The target is 50S ribosomal protein L30e from a Micrarchaeota archaeon; the sequence shown may be one domain of it.

Target: MNIGPSIRLAVDSGKVELGLDRALKSAINGGAKLIVIASNCPRAVELKQYCAASKTPAVEFEGSGVDLGAVCGKPFSISVLTVFEEGNSDILKAVKS

Starting binder, a minibinder of 81 residues: MSKKEIRKALRKLVKEYGLPDVAVKAFFNVLMFPEADEDNIKDVLADYLPDDESKDFKEVLKVLLELKKIVRAQQAAEANN

In silico complex, binder last:
């Protein structure tokens, strides 16, 4: 499953946050439509547990934080992407496949 | 501080804490990106020091945040040119 193009469009046209600390807060509080987790994310188990508790959809990105950062158009590693609004992207449908 | 001086400070930091040379570029990139904040810097640092409660993590983070403050001040000054 390659959701990279959907991720980039969500970043460019939607409302997203980048980073593990912000993602942990969102997972605890609820309100995010999707959380995307890099394969080497620190505290990934904890984050997934919070997502399950708040019924926040969570998916694992098939790539490292460096790869996720590049997909998001950032020159640095991103452990977690939090989607509040998908914008023009199909990311919410793409991850269900 | 010039970009060259920032890289030199990062090389010294990386050597002091036994981090791989590739971390220099990783730290430089997150420092130079204006919208990157402490959360993003911590994410990058975690690639090399995964225990965010360790003494080393806290010490390196403090240096990176001090450098980020300097970079932000320089970027603000350049934007007003």
């Amino acid at each position: 499953m390659n959701i990279g193009p959907s991720i980039r469009l969500a970043v460019d046209s939607g409302k997203v946050e980048l980073g593990l600390d912000r993602a942990l807060k969102s997972a605890i509080n609820g309100g995010a439509k999707l959380i995307v987790i890099a394969s080497n994310c620190p505290r990934a188990v904890e984050l997934k547990q919070y997502c399950a508790a708040s019924k926040t959809p969570a998916v694992e990105f098939e790539g490292s934080g460096v790869d996720l950062g590049a997909v998001c158009g950032k020159p640095f590693s991103i452990s977690v992407l939090t989607v509040f609004e998908e914008g023009n992207s199909d990311i919410l449908k793409a991850v269900k496949s | 501080m010039s970009k060259k001086e920032i890289r030199k400070a990062l090389r010294k930091l990386v050597k002091e804490y036994g981090l791989p040379d590739v971390a220099v570029k990783a730290f430089f990139n997150v420092l130079m990106f204006p919208e990157a904040d402490e959360d993003n810097i911590k994410d990058v640092l975690a690639d090399y020091l995964p225990d965010d409660e360790s003494k080393d993590f806290k010490e390196v983070l403090k240096v990176l945040l001090e450098l980020k403050k300097i970079v932000r001040a320089q970027q603000a000054a350049e934007a007003n040119n």

Every structure below, and every verdict on binding, comes from computation; none of it was measured in a lab.

### Mutant 1: D37N/D39E

The first parent is the starting binder. Its D37 sits in a loop and forms a salt bridge with the target's R22. D39, in helix 3, also pairs with R22, and its side chain hydrogen-bonds to the backbone of target L20, D21 and R22. D37N removes a charge; D39E keeps the charge but lengthens the side chain.

Versus the parent, D37N/D39E is predicted to bind far worse. The model no longer settles on a placement for the binder, so there are no new contacts to read. A likely reason is that glutamate is too long for the spot aspartate fills, but the lost charge at 37 could contribute too. The parent stays.

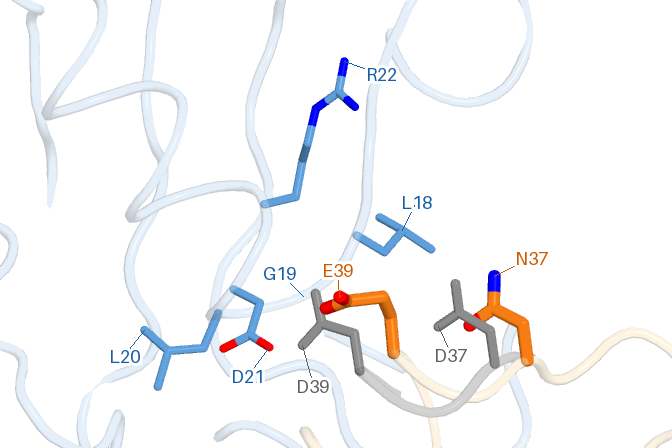
Close-up of D37N/D39E with target residues L18, G19, L20, D21 and R22. Each close-up shows one of several predicted models, with close polar atoms joined by dashes; the text goes by what most predictions agree on, which may be fewer bonds.

### Mutant 2: K42E/D43S

Both residues lie in helix 3. The binder's K42 forms a salt bridge with the target's D21. D43 packs on target S79 and hydrogen-bonds through its side chain to the backbone of L20 and S79.

The effect of K42E/D43S on target engagement is a large predicted reduction relative to the parent, again with no dependable docked arrangement. K42E probably sets a negative charge against D21 where there had been an attraction, while D43S offers a shorter, uncharged side chain. The two changes came together, so their shares can't be separated. The parent stays.

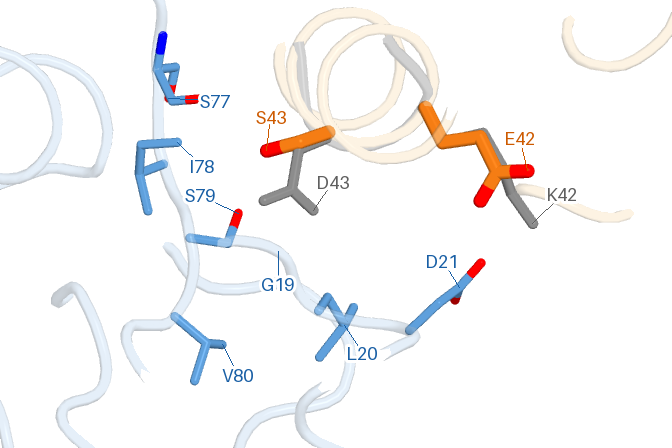
Close-up of K42E/D43S, laid onto the earlier design's pose, with target residues G19, L20, D21, S77, I78, S79 and V80.

### Mutant 3: D37A/V44F

D37 returns, this time losing its charged group altogether, and with it the means to pair with target R22. V44, in helix 3, packs on the target's F76; V44F replaces it with a much larger aromatic residue.

Here D37A/V44F is examined, and predicted binding to the target is greatly diminished by it. The modelled complex has no trustworthy geometry. Phenylalanine may simply be too bulky beside F76, though the missing charge at 37 is an equally open explanation. The parent stays.

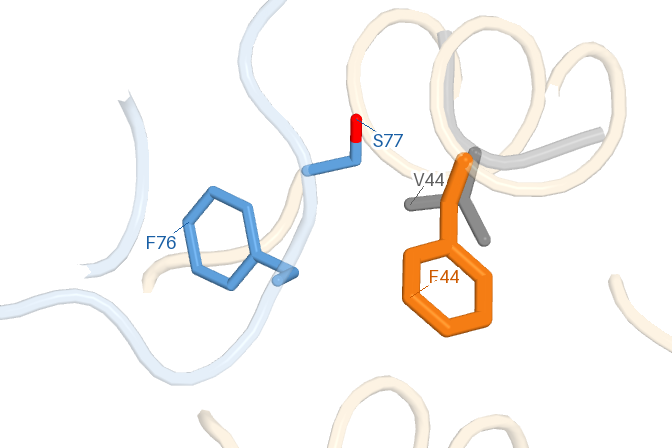
Close-up of V44F with target residues F76 and S77.

### Mutant 4: D47E

The binder's D47, further along helix 3, hydrogen-bonds to the target's S77. D47E is a single mutation that keeps the negative charge and adds length.

Here's what D47E does to this binder: it lowers the predicted affinity, plainly but not drastically. E47 still hydrogen-bonds to S77. Elsewhere, the binder's D43 gains a hydrogen bond to S79, while its N40 loses one to target R22. The longer side chain may shift the neighboring contacts slightly, but this mixed exchange doesn't fully explain the result. The parent stays.

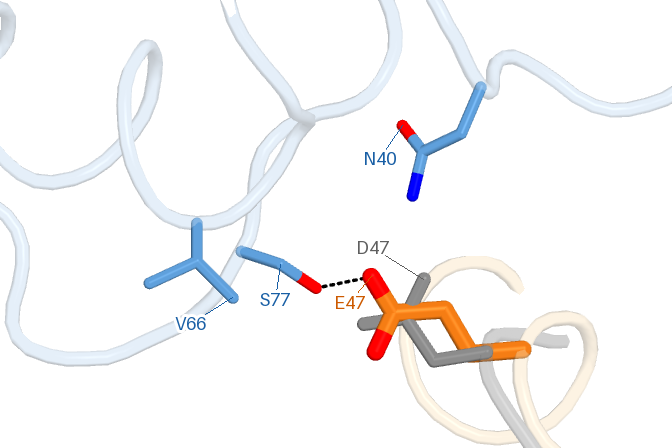
Close-up of D47E with target residues N40, V66 and S77.

### Mutant 5: V30H/D47E

D47E appears again, now joined by V30H. V30 is in helix 2 and packs on the target's F76, a greasy contact between two nonpolar side chains.

Once V30H/D47E is introduced, the predicted interaction between this binder and the target weakens severely, and no reliable pose emerges. D47E alone gave a milder loss, so V30H probably adds harm of its own. Histidine is larger and more polar than valine, which suits a nonpolar contact poorly. The parent stays.

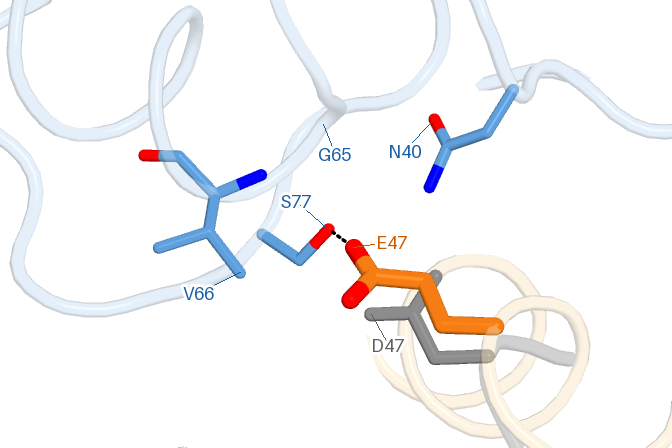
Close-up of D47E with target residues N40, G65, V66 and S77.

### Mutant 6: D39R/D47L

D39 is the residue that pairs with target R22 and hydrogen-bonds to the backbone around it; D39R reverses its charge. D47L replaces the side chain that hydrogen-bonds to S77 with one that can't form such a bond.

Following D39R/D47L, this binder is predicted to bind the target far more weakly, and the model can't place it with any confidence. Arginine facing R22 would likely repel it where aspartate attracted it. The loss of D47 may matter as well, and this pair can't apportion the blame. The parent stays.

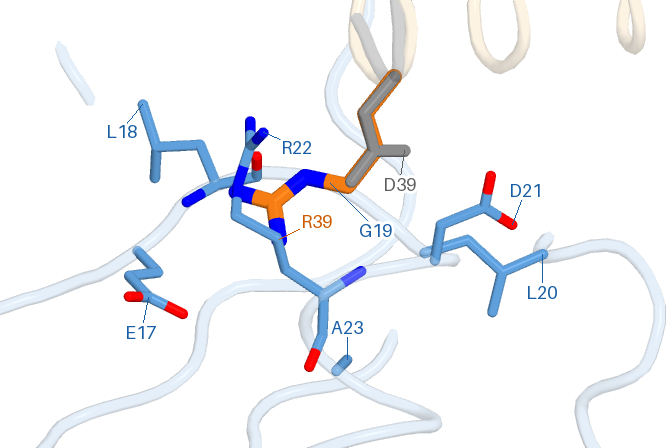
Close-up of D39R, laid onto the earlier design's pose, with target residues E17, L18, G19, L20, D21, R22 and A23.

### Mutant 7: N40L

The binder's N40, in helix 3, hydrogen-bonds through its side chain to the backbone of target L18 and to R22, and it also packs on F76. N40L is made alone.

Versus the parent, N40L is predicted to bind far worse, with no settled pose. Leucine is similar in size to asparagine but has no polar group, so the likely cost is the lost hydrogen bonding. Because nothing else changed, the result belongs to this position. The parent stays.

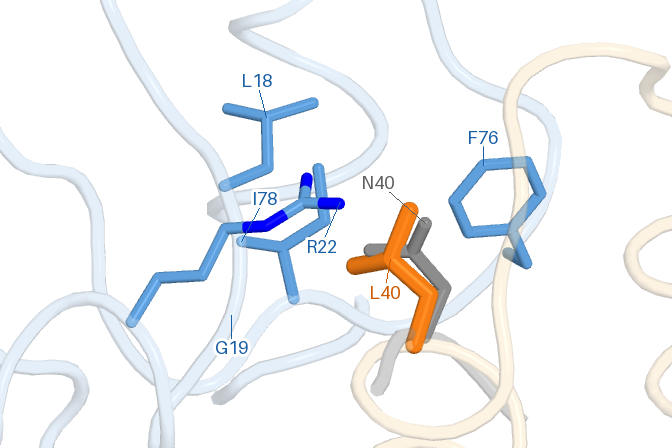
Close-up of N40L with target residues L18, G19, R22, F76 and I78.

### Mutant 8: D37S/V44A

D37S removes the salt bridge to target R22 but leaves a small polar side chain. V44A trims the valine that packs on F76.

The effect of D37S/V44A on target engagement is predicted to be negligible: binding is comparable to the parent. Yet S37 makes no lasting contact, A44 only grazes target S77, and the binder's D39 and N40 lose their contacts with R22. The contacts alone would suggest a loss, so they don't explain the result. Perhaps the attraction to R22 contributes less than it appears to. With no gain, the parent stays.

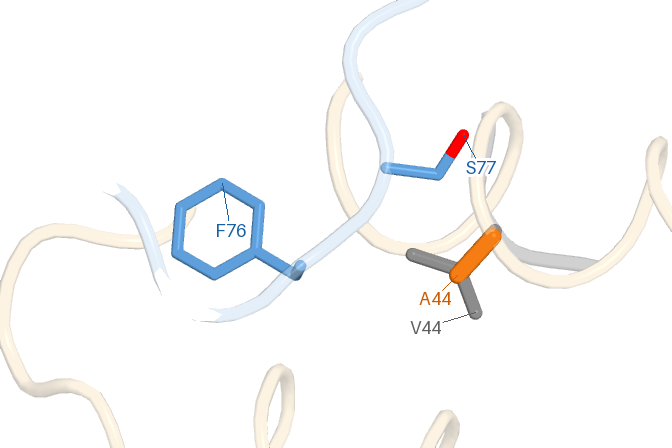
Close-up of V44A with target residues F76 and S77.

### Mutant 9: F33L/D39L

F33, in a loop, packs on the target's K74, P75 and F76. F33L swaps its aromatic ring for a smaller nonpolar side chain, while D39L strips D39 of its charge and hydrogen bonding.

Here F33L/D39L is examined, and predicted binding is greatly diminished by it. No convincing complex remains to inspect. Leucine can't pair with R22 or hydrogen-bond to the backbone nearby, a likely part of the damage; what F33L contributes is unresolved. The parent stays.

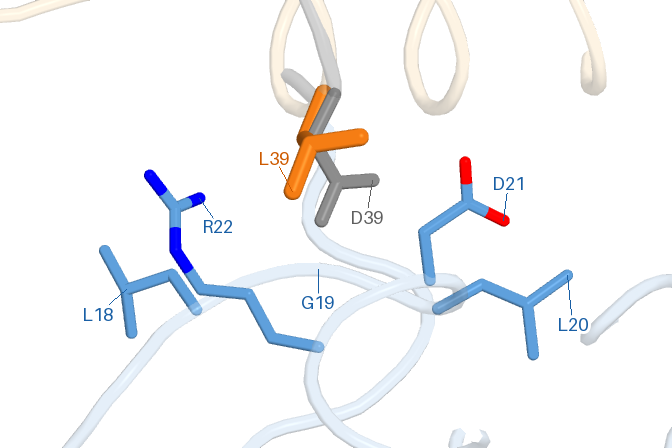
Close-up of D39L with target residues L18, G19, L20, D21 and R22.

### Mutant 10: V22E/D52E

V22 is in helix 2 and has no lasting contact with the target. D52, in a loop, only grazes the target's R43. Both become glutamate.

Here's what V22E/D52E does to this binder: it raises the predicted affinity. E22 still doesn't touch the target, but E52 now forms a salt bridge with R43, despite lying near the like-charged D21. The extra length probably lets the acid engage R43, though V22E could also contribute indirectly. This mutant becomes the parent.

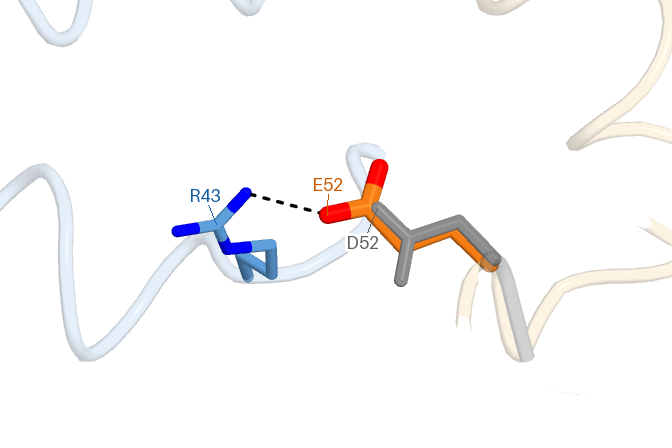
Close-up of D52E with target residue R43.

### Mutant 11: D43Q/P50T

In the new parent, the binder's D43 still hydrogen-bonds to the backbone of L20 and S79. P50, in a loop, has only a marginal contact with target P42.

Once D43Q/P50T is introduced, the predicted interaction weakens severely, and the binder's position becomes uncertain. Glutamine is longer than aspartate and uncharged, so it may not fit D43's role. P50T is a less obvious suspect, given its slight contact, but it isn't excluded. The parent stays.

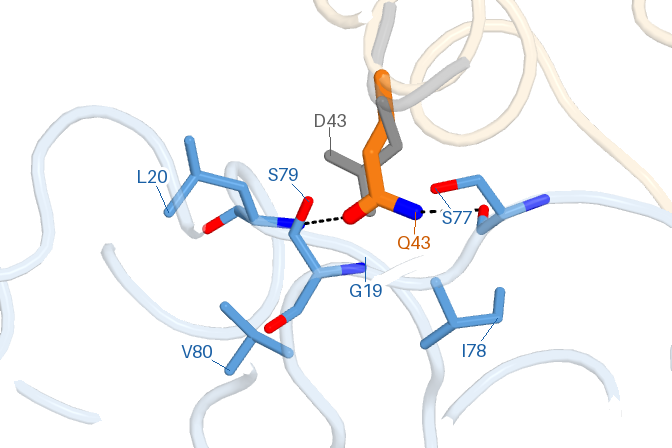
Close-up of D43Q with target residues G19, L20, S77, I78, S79 and V80.

### Mutant 12: D47E

This mutation is tried again in the new parent, where the binder's D47 hydrogen-bonds to two target residues, N40 and S77.

Following D47E, this binder is predicted to bind the target far more weakly, a larger drop than in the earlier background. E47 keeps its hydrogen bond to S77 but loses the one to target N40. The added length probably disturbs that paired arrangement, though one lost bond seems a small cause for so large a drop. The parent stays.

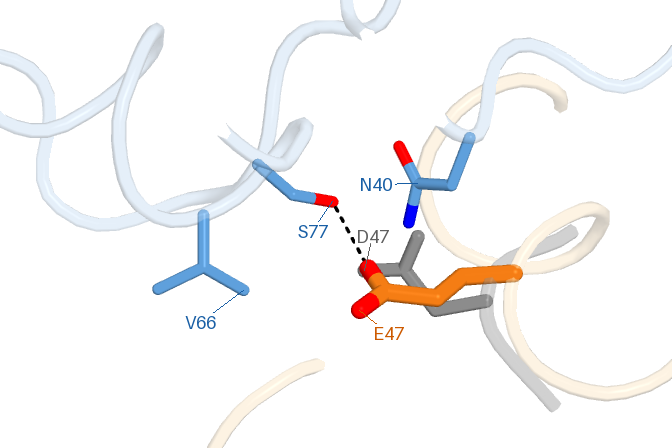
Close-up of D47E with target residues N40, V66 and S77.

### Mutant 13: D39N/N40F

Two neighbors in helix 3 change together. D39N keeps a polar side chain but loses the charge that pairs with R22. N40F replaces the hydrogen-bonding asparagine with a large aromatic residue.

Versus the parent, D39N/N40F is predicted to bind far worse, without a believable pose. Phenylalanine can't replace asparagine's hydrogen bonds, and its bulk may also be hard to fit. The contribution of D39N remains hidden behind that change. The parent stays.

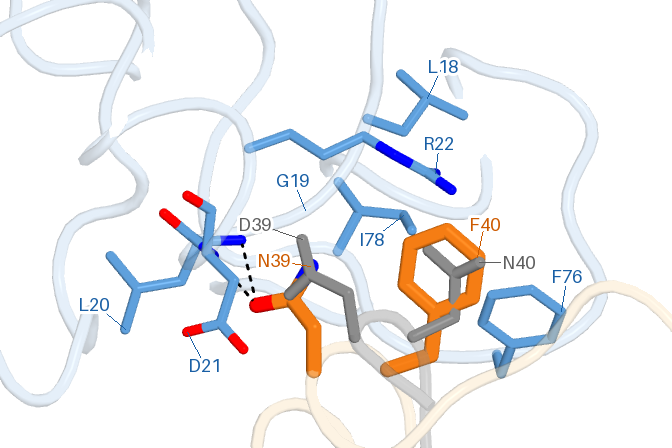
Close-up of D39N/N40F with target residues L18, G19, L20, D21, R22, F76 and I78.

### Mutant 14: N29T

N29, in helix 2, packs on the target's P75 and hydrogen-bonds through its side chain to that residue's backbone. N29T changes it alone.

The effect of N29T on target engagement is a predicted improvement relative to the parent. T29 still packs on P75, but the hydrogen bond is gone. The contacts therefore don't account for the gain. This mutant becomes the parent.

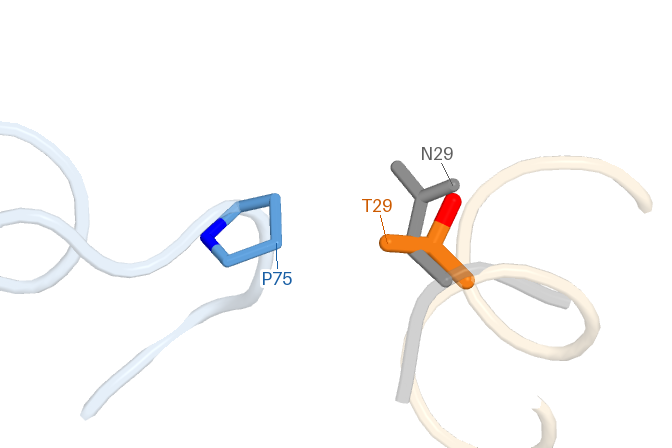
Close-up of N29T with target residue P75.

### Mutant 15: T29N/V44G

T29N restores the original asparagine at position 29. V44G removes the whole side chain that packs on target F76.

Here T29N/V44G is examined, and predicted binding to the target is enhanced by it. N29 regains its hydrogen bond to the backbone of P75, while G44 only brushes S77. Since N29T had itself helped, the reversal alone is unlikely to explain the gain; V44G, or its combination with N29, probably matters. Why losing the contact with F76 should help isn't clear. This mutant becomes the parent.

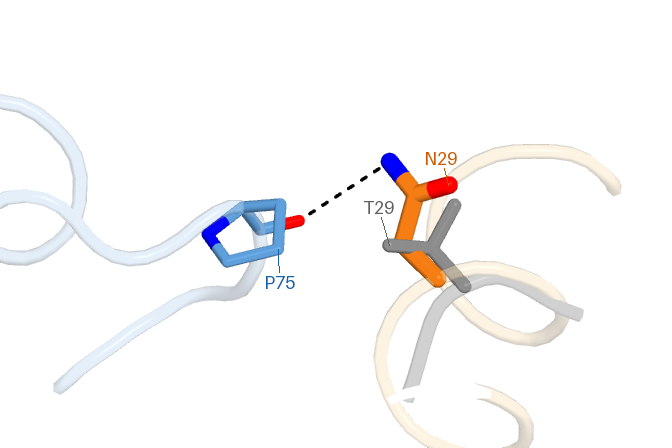
Close-up of T29N with target residue P75.

### Mutant 16: N40D/D47L

The binder's N40 still bonds to the backbone of L18 and to R22, and its D47 to target N40 and S77. N40D exchanges an amide for an acid; D47L removes a polar group.

Here's what N40D/D47L does to this binder: it greatly lowers the predicted affinity, leaving no clear pose. Leucine can't supply the hydrogen bonds D47 made, a probable cost. Whether aspartate at 40 would be tolerated on its own remains unknown. The parent stays.

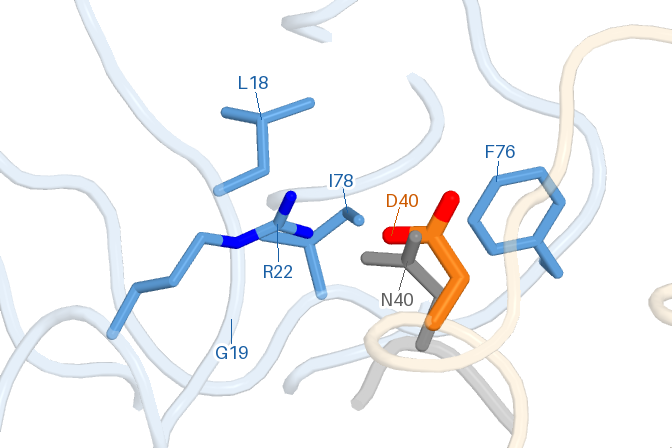
Close-up of N40D with target residues L18, G19, R22, F76 and I78.

### Mutant 17: V30F

V30 packs on the target's F76, and V30F tests a larger, aromatic side chain there on its own.

Once V30F is introduced, the predicted interaction between this binder and the target weakens severely. F30 still packs on F76, but F33 loses its contact with K74 and D43 loses its packing on G19. D43 does gain a hydrogen bond to S79, and E52 is no longer close to D21. The larger ring probably pushes neighboring contacts out of place. The parent stays.

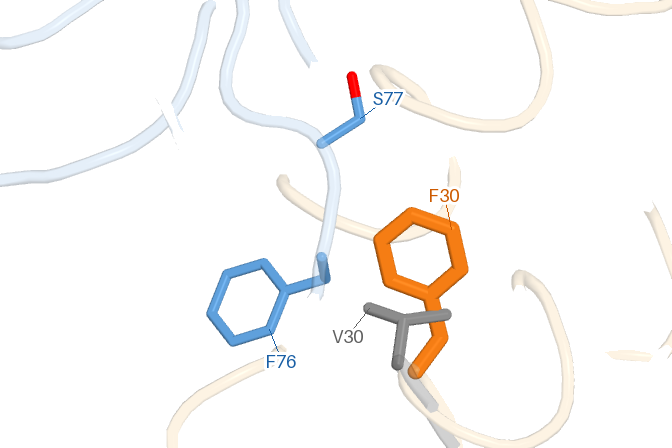
Close-up of V30F with target residues F76 and S77.

### The final binder

The best design overall is mutant 15, which differs from the starting binder by V22E, V44G and D52E. It is predicted to bind far better than the start.

Final binder: MSKKEIRKALRKLVKEYGLPDEAVKAFFNVLMFPEADEDNIKDGLADYLPDEESKDFKEVLKVLLELKKIVRAQQAAEANN

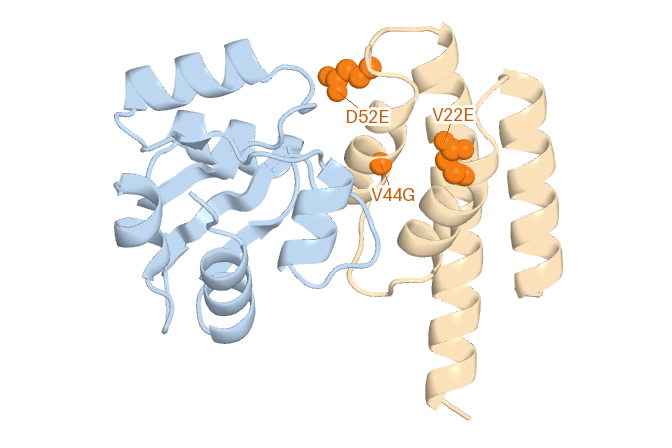
The whole final complex, with the target in pale blue, the binder in pale orange and the side chains that differ from the start as orange spheres.

### What this target wants from a binder

The predictions favor a polar, mostly acidic helix 3 against the target's L18–R22 and S77–S79 stretches, flanked by a compact nonpolar patch against P75 and F76.

The clearest evidence comes from single mutations. Position 40 wants asparagine's hydrogen bonding rather than leucine. Position 47 favors aspartate: glutamate alone hurts in two backgrounds. Position 30 wants a small nonpolar side chain such as valine; phenylalanine is too much.

Other lessons are less certain because mutations came together. At 39, glutamate, arginine, leucine and asparagine all appear in much weaker mutants, so aspartate is the safest choice. Keeping K42 opposite D21, D43 near L20 and S79, and F33 against K74, P75 and F76 is also prudent. D37 looks less essential, since serine was tolerated alongside V44A.

Position 44 seems to prefer little bulk: alanine and glycine appear in mutants that hold or gain, phenylalanine in one that fails. Position 29 accepts asparagine or threonine. At the edge, a glutamate at 52 that can reach R43 is favored, with V22E's share unresolved. Above all, avoid adding length or bulk where the fit is already close, and avoid placing like charges against D21 or R22 without a compensating contact.